The starting design is an 89-residue minibinder, modelled against a bacterial acylphosphatase.

Target: MPSIKRIHLIIHGIVQGVNFRFSTRQKALSLGLKGWVRNKKDGSVEAVAEGSEEAISEFIKWCNIGPEMANVTKVQIKEVTASSMLGKFSIEF

Starting design: MSEEERRELRRLRRQAANNAPGLLEMAKELERRAEASGGGEESAEIEEKIRLLRAAYNAYERFEKSGLSNNLEAVRSMLELLRKADAAV

Predicted complex (target, then binder):
Amino acid sequence: MPSIKRIHLIIHGIVQGVNFRFSTRQKALSLGLKGWVRNKKDGSVEAVAEGSEEAISEFIKWCNIGPEMANVTKVQIKEVTASSMLGKFSIEF
Amino acid sequence: MSEEERRELRRLRRQAANNAPGLLEMAKELERRAEASGGGEESAEIEEKIRLLRAAYNAYERFEKSGLSNNLEAVRSMLELLRKADAAV
Repeated sequence: MPSIKRIHLIIHGIVQGVNFRFSTRQKALSLGLKGWVRNKKDGSVEAVAEGSEEAISEFIKWCNIGPEMANVTKVQIKEVTASSMLGKFSIEF
Repeated sequence: MSEEERRELRRLRRQAANNAPGLLEMAKELERRAEASGGGEESAEIEEKIRLLRAAYNAYERFEKSGLSNNLEAVRSMLELLRKADAAV
């Protein structure tokens, strides 16, 4: 049986001020993922995404590229255990 | 204008056109959240973010209607304005 996976991502590079969060939300919604994305004070973008293994794999591939203005240099990923329910993918301001 | 400059102008205009709608959509999302929360103590911070996003988007719309959208330095300035608005929220 396919299982639901939840991952935590920290995305580094030129990733703030480049429409990353909005683009991430649009991609996550297109894949049916739950979770959120936010800017961190250190200049990185943080996200949590939950869904099928297939959707998560596609999401990771996209996060390594980002929108046109972004320059992603590193993506740190951890699989995490679900401890709380996630809602529709959202931007955390 | 050189061919290189013409290519750069087209690239930067495309970037602005791709980024500007996201600012409007984030403003609409924040407006929906402000309505749902009933305007609590976070209201002023949310309202400032909405103002920044909408001001940048409105500036972009006026820019596109102007002759400045064919000026390379003006497009660079518009992109910086869009980038700053995105980064500020």

The binder leans on the target with helix 1, helix 3 and its tail. Helix 1 runs from the target's Glu68 and Met69, past Asn19 and Phe22, to Ile91 and Phe93. Helix 3 meets the target's Met69 and its Gly17–Asn19 loop. Every structure and binding outcome here is computed, not measured. Each variant is compared with the parent, the best design up to that point.

## E25I

The binder's Glu25, in helix 1, rests against the target's Phe22. Would you keep the E25I variant or drop it?

Prediction: Either way; binding doesn't shift. Isoleucine also rests on Phe22, and the binder's Arg32 no longer sits near the like-charged target Arg25. Neither the greasier side chain nor that separation brings a clear gain, so the parent stays.

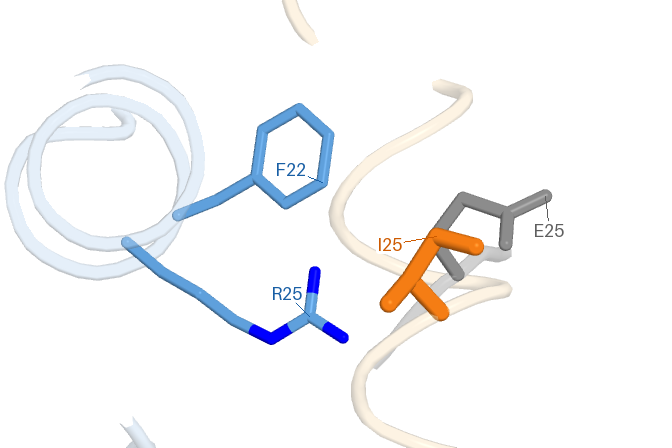
E25I beside the target's Phe22 and Arg25, with the old side chain in gray, the new one in orange and target residues in blue. Here and below, any dashes link polar atoms that lie close in one sampled model; a bond that most other predictions lack is treated as absent in the text.

## A87E

The binder's Ala87, in helix 3, only grazes the target's Gly17. Where does A87E stand relative to the parent?

Prediction: Level with it. The longer glutamate lies against Gly17 but finds no partner for its charge, which may be why the contact adds little. Ala87 stays.

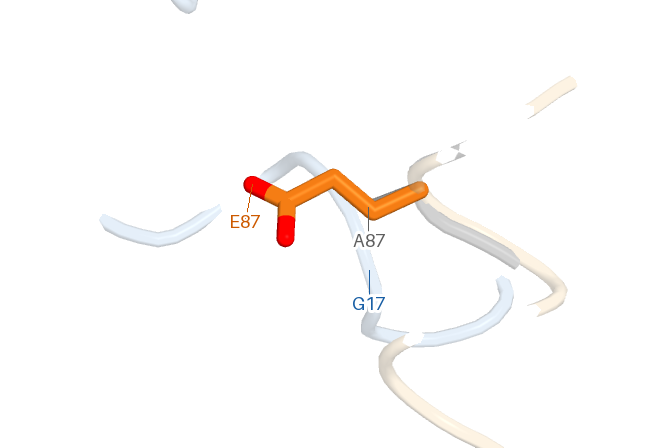
A87E beside the target's Gly17.

## N19L

The binder's Asn19, in helix 1, lies against the target's own Asn19. What is the effect of N19L on binding?

Prediction: Positive. Leucine keeps that contact and also reaches the target's Met69. The binder's Asn18 gains a backbone hydrogen bond to the target's Asn19, and its Arg32 is no longer close to the target's Arg25. Nonpolar leucine probably suits methionine's greasy side chain better than an amide does. This variant becomes the parent.

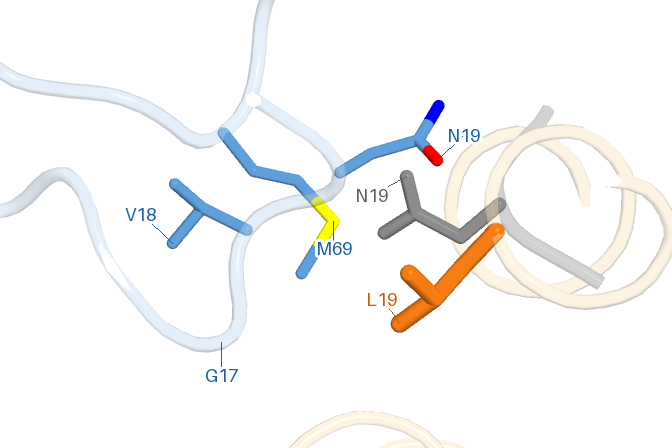
N19L with the target's Gly17, Val18, Asn19 and Met69.

## E25T

The binder's Glu25 still sits on the target's Phe22. Is E25T harmful or helpful to the complex?

Prediction: Neither; roughly neutral. Threonine touches Phe22 too. Charged, nonpolar and small polar residues all fare alike here, suggesting an undemanding contact. Glu25 stays.

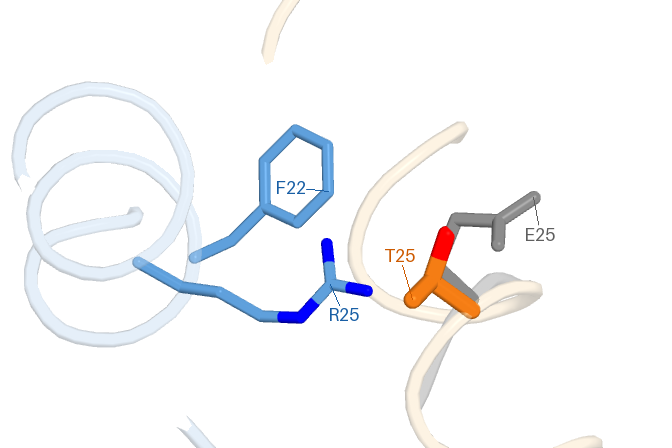
E25T near the target's Phe22 and Arg25.

## R33E

In helix 1, the binder's Arg33 hydrogen-bonds to the backbone of the target's Ile91 and lies against Phe93. Would you expect R33E to destabilise the complex?

Prediction: No, stability likely stays the same. Glutamate loses the hydrogen bond and only brushes Phe93, while the binder's Glu29 gains a salt bridge with the target's Arg25. The new pairing may offset the loss. Arg33 is retained.

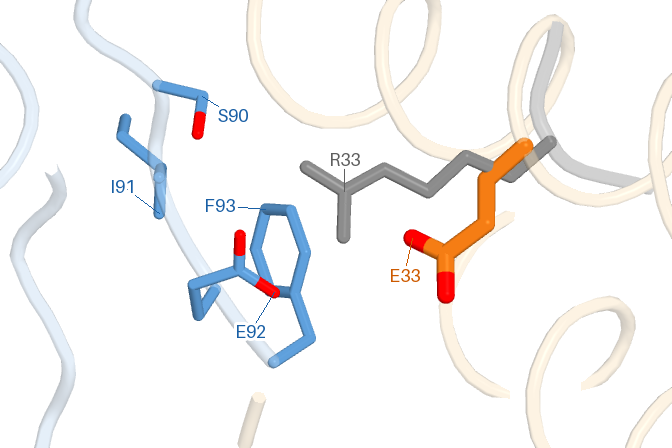
R33E alongside the target's Ser90, Ile91, Glu92 and Phe93.

## L79F

The binder's Leu79, in helix 3, nestles against the target's Met69. Would you keep L79F or drop it?

Prediction: Drop it; binding suffers. Phenylalanine still touches Met69, but the binder's Arg83 no longer does. The bulkier ring probably upsets the way neighbouring side chains share that methionine.

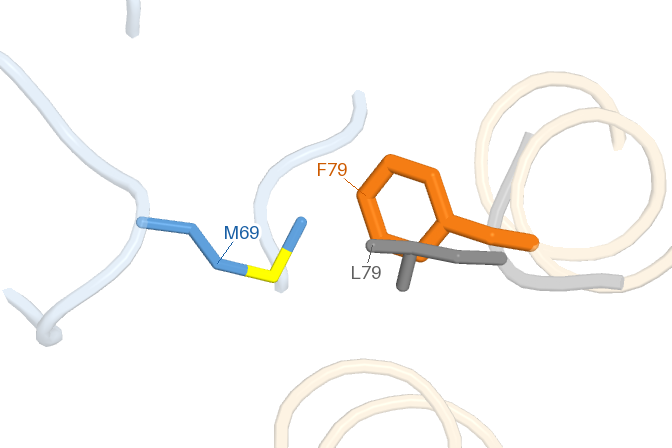
L79F beside the target's Met69.

## P21E

The binder's Pro21, in helix 1, has no lasting contact with the target. Where does P21E stand against the parent?

Prediction: Ahead of it. Glutamate settles against the target's Phe22, presumably through the nonpolar stem of its side chain. Replacing proline may also steady the helix by restoring a backbone hydrogen-bond donor, though this variant cannot separate the two effects. The new parent carries N19L and P21E.

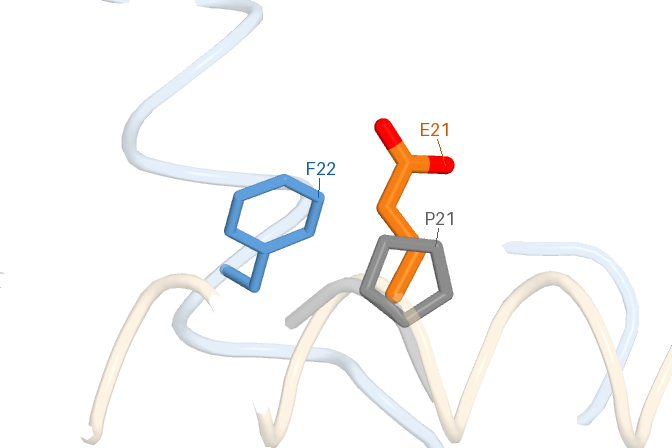
P21E beside the target's Phe22.

## N18G

The binder's Asn18, in helix 1, makes a backbone hydrogen bond to the target's Asn19. What is the effect of N18G?

Prediction: Neutral. Glycine makes the same bond, which suggests that the asparagine side chain contributes little. The parent is unchanged.

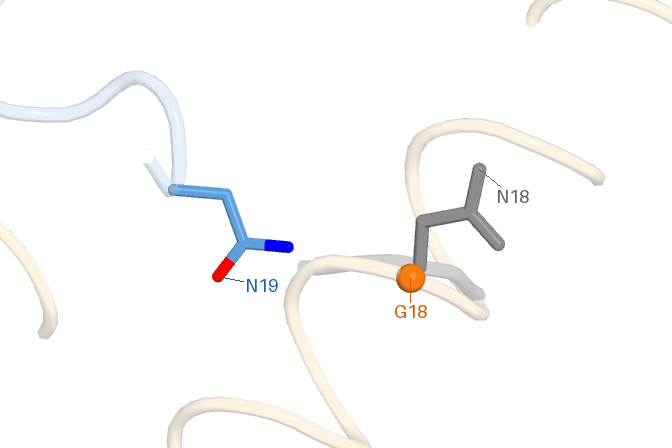
N18G next to the target's Asn19.

## S37T

The binder's Ser37, late in helix 1, makes no regular contact with the target. Does S37T help or harm the complex?

Prediction: Neither. Threonine stays clear of the target too, so its extra methyl group seems to have nothing to engage. Ser37 stays.

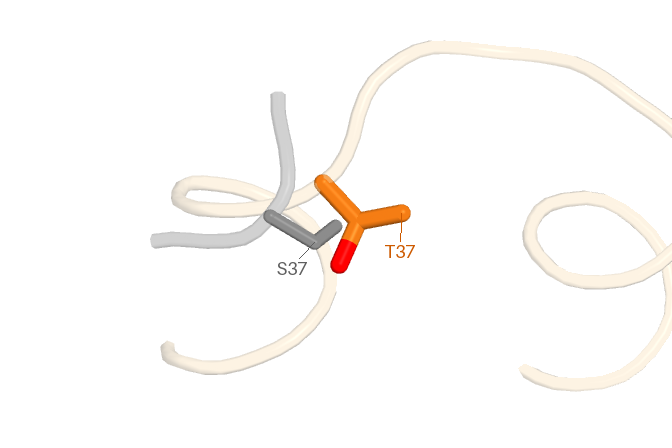
S37T, with no target residue close enough to be drawn.

## R13K

The binder's Arg13, in helix 1, has no consistent partner on the target. Is R13K likely to destabilise the complex?

Prediction: No, stability should be much the same. Lysine preserves the positive charge and likewise finds no partner. The edit is not carried forward.

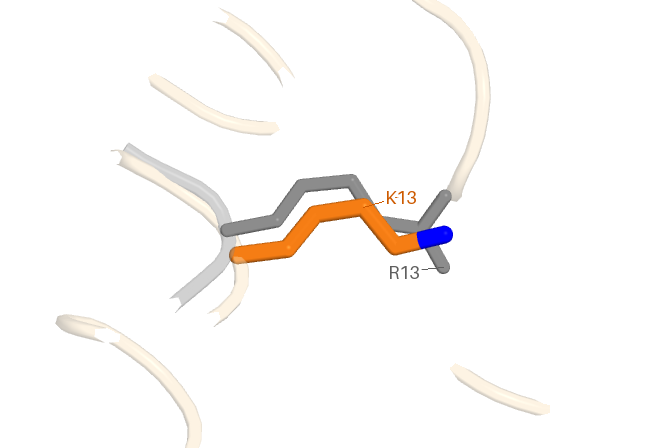
R13K, with no target residue near enough to show.

## A36E

The binder's Ala36, in helix 1, also lies outside the interface. Would you keep A36E or drop it?

Prediction: Either way; binding is about the same. Glutamate forms no lasting target contact, so the added charge probably just meets solvent. Ala36 remains.

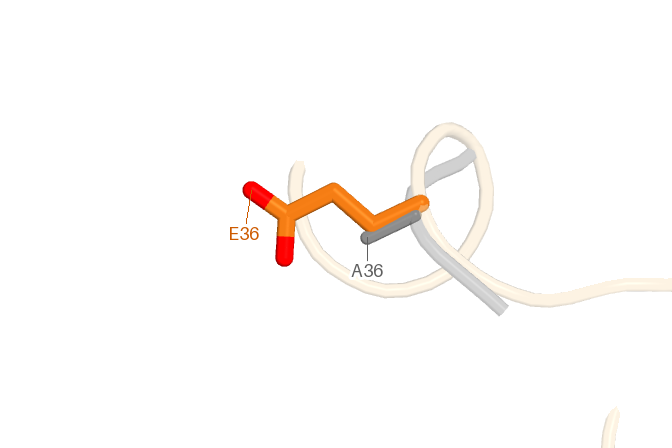
A36E, with no target residue within drawing range.

## L30E

The binder's Leu30, in helix 1, presses against the target's Phe93. Where does L30E stand relative to the parent?

Prediction: Behind it. Glutamate still touches Phe93, but the binder's Leu79 loses hold of the target's Met69. A carboxylate is costly to shield from water and is probably a poor substitute for leucine against this ring. Leu30 stays.

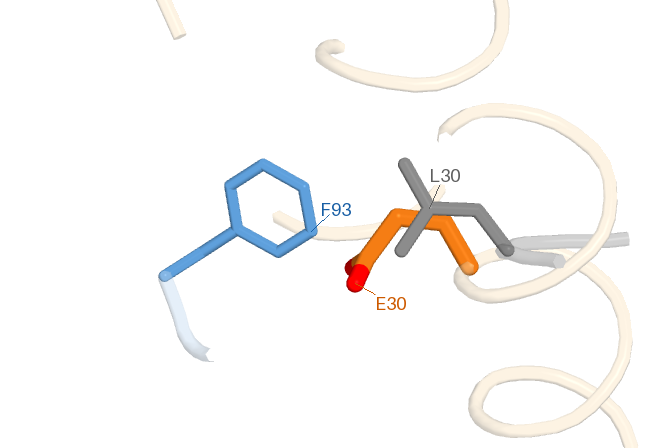
L30E against the target's Phe93.

## M26L

The binder's Met26, in helix 1, touches both Ile91 and Phe93 of the target. What does M26L do to binding?

Prediction: Negative. Leucine keeps both contacts, and the binder's Arg33 gains a salt bridge with the target's Glu92. However, the binder's Val89 and its helix 2 residue Lys49 both come away from Phe93. Slender, flexible methionine may let these neighbours close around the ring in a way that branched leucine does not. Met26 stays.

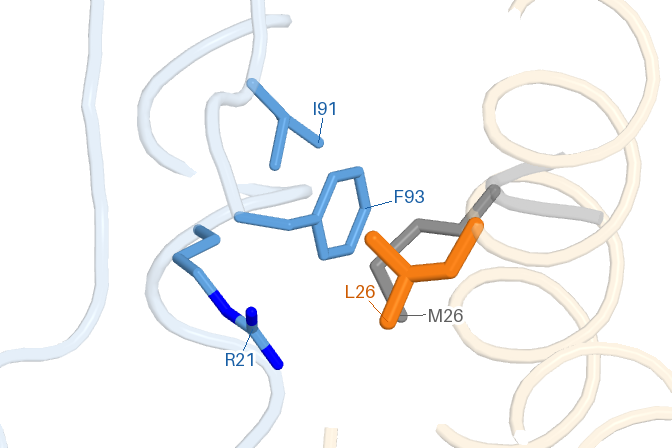
M26L with the target's Arg21, Ile91 and Phe93.

## R11K

The binder's Arg11, in helix 1, just skims the target's Glu68. Is R11K harmful or helpful?

Prediction: Neither; roughly neutral. Lysine offers the same charge and the same glancing contact, so little seems to be at stake. The parent keeps Arg11.

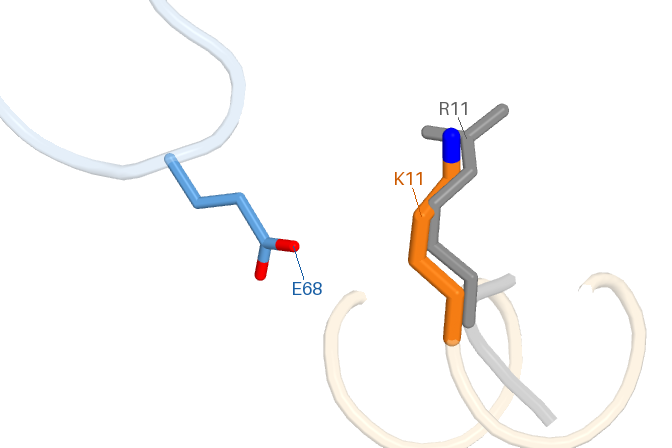
R11K near the target's Glu68.

## G22H

The binder's Gly22, in helix 1, lightly touches the target's Asn19 and Phe22. Would you expect G22H to destabilise the complex?

Prediction: Yes, and severely. Histidine lies against both residues and hydrogen-bonds to the target's Asn19. But the binder's Asn18 loses its backbone bond to that residue, and its Leu19 and Leu79 both leave the target's Met69. The ring probably acts as a wedge where glycine lets the helix approach closely. Gly22 stays.

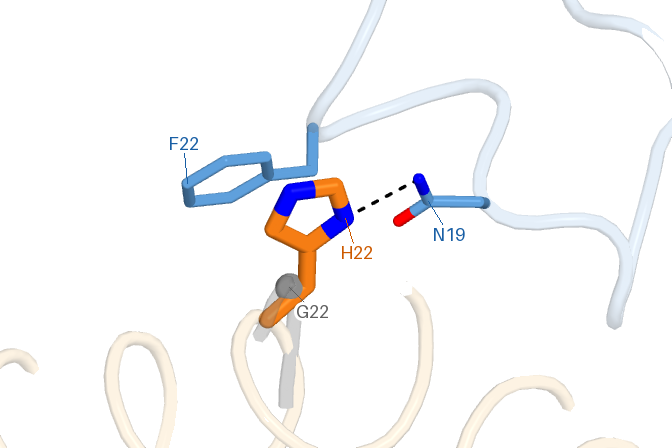
G22H with the target's Asn19 and Phe22.

## L30F

The binder's Leu30 remains against the target's Phe93. Would you keep L30F or drop it?

Prediction: Drop it; binding suffers badly. The new ring touches Phe93, and the binder's Arg33 forms a salt bridge with the target's Glu92, but the binder's Met26 and Val89 both lose Phe93. The larger side chain seems to crowd them out. Together with L30E, this suggests that both size and nonpolar character matter here.

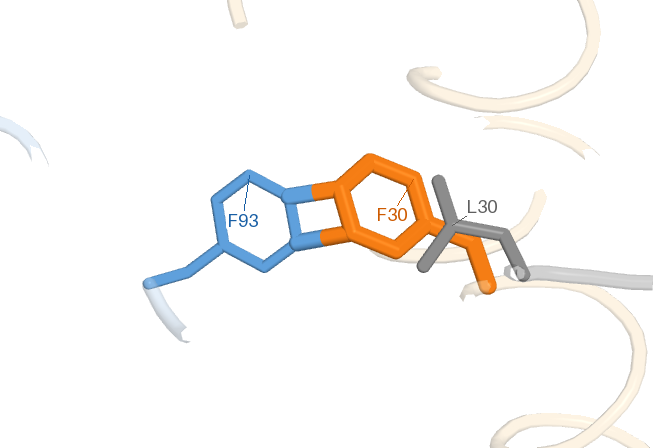
L30F against the target's Phe93.

## D86N

The binder's Asp86, in helix 3, lies against the target's Gly17 and hydrogen-bonds to the backbone of Gly17, Val18 and Asn19. It also has a salt bridge and a backbone hydrogen bond with the target's Arg21. Where does D86N stand relative to the parent?

Prediction: Far behind it. Asparagine keeps the Gly17 contacts and the backbone bond to Arg21, but loses the salt bridge and the bonds to Val18 and Asn19. The binder's Lys49 and Leu79 also let go of the target's Phe93 and Met69, respectively. The loop's backbone NH groups and nearby arginine appear to form an anion-binding nest, which a neutral amide fills poorly despite its similar shape. Asp86 stays.

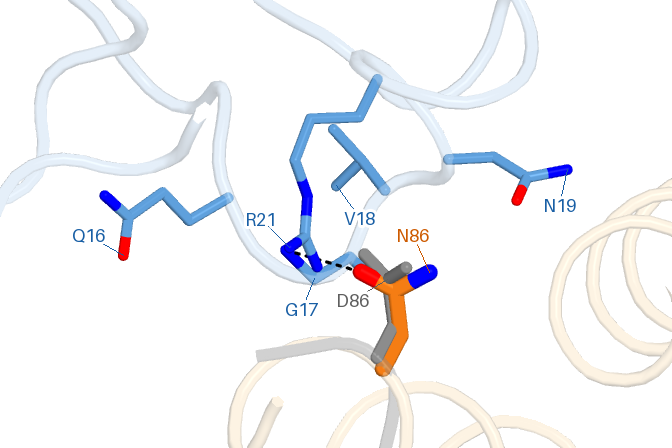
D86N with the target's Gln16, Gly17, Val18, Asn19 and Arg21.

## The resulting design

The best design overall carries N19L and P21E. It is predicted to bind far better than the starting design, and its interface is modelled with confidence.

Final design: MSEEERRELRRLRRQAANLAEGLLEMAKELERRAEASGGGEESAEIEEKIRLLRAAYNAYERFEKSGLSNNLEAVRSMLELLRKADAAV

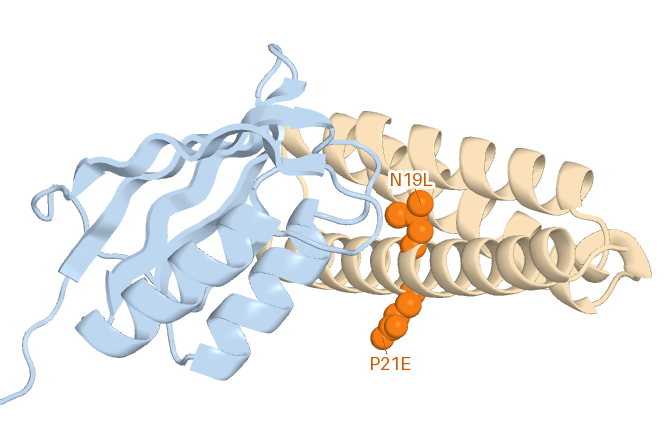
The whole final complex, with the target in pale blue, the binder in pale orange and the side chains that differ from the start as orange spheres.

## What does this target want from a binder?

The predictions favor a negative charge at binder position 86, where aspartate engages the target's Gly17–Asn19 backbone and Arg21. They also favor well-fitted nonpolar side chains at two patches. The binder's Met26 and Leu30, joined by Lys49 and Val89, surround the target's Phe93. Its Leu19 and Leu79, with Gln15 and Arg83, gather around the target's Met69. Between the patches, the models prefer tiny glycine to histidine at binder position 22, and glutamate to proline at 21, where it reaches the target's Phe22.

The edits to avoid, by these predictions, are neutralising position 86, adding bulk at 22, placing an aromatic ring at 30 or 79, putting a charge at 30, and trading methionine for leucine at 26. Binder positions 11, 13, 18, 25, 33, 36, 37 and 87 tolerate the substitutions tried, without clear gain. Above all, the predictions favor preserving the overall fit, since a new hydrogen bond or salt bridge does not make up for dislodging the side chains around the target's Met69 and Phe93.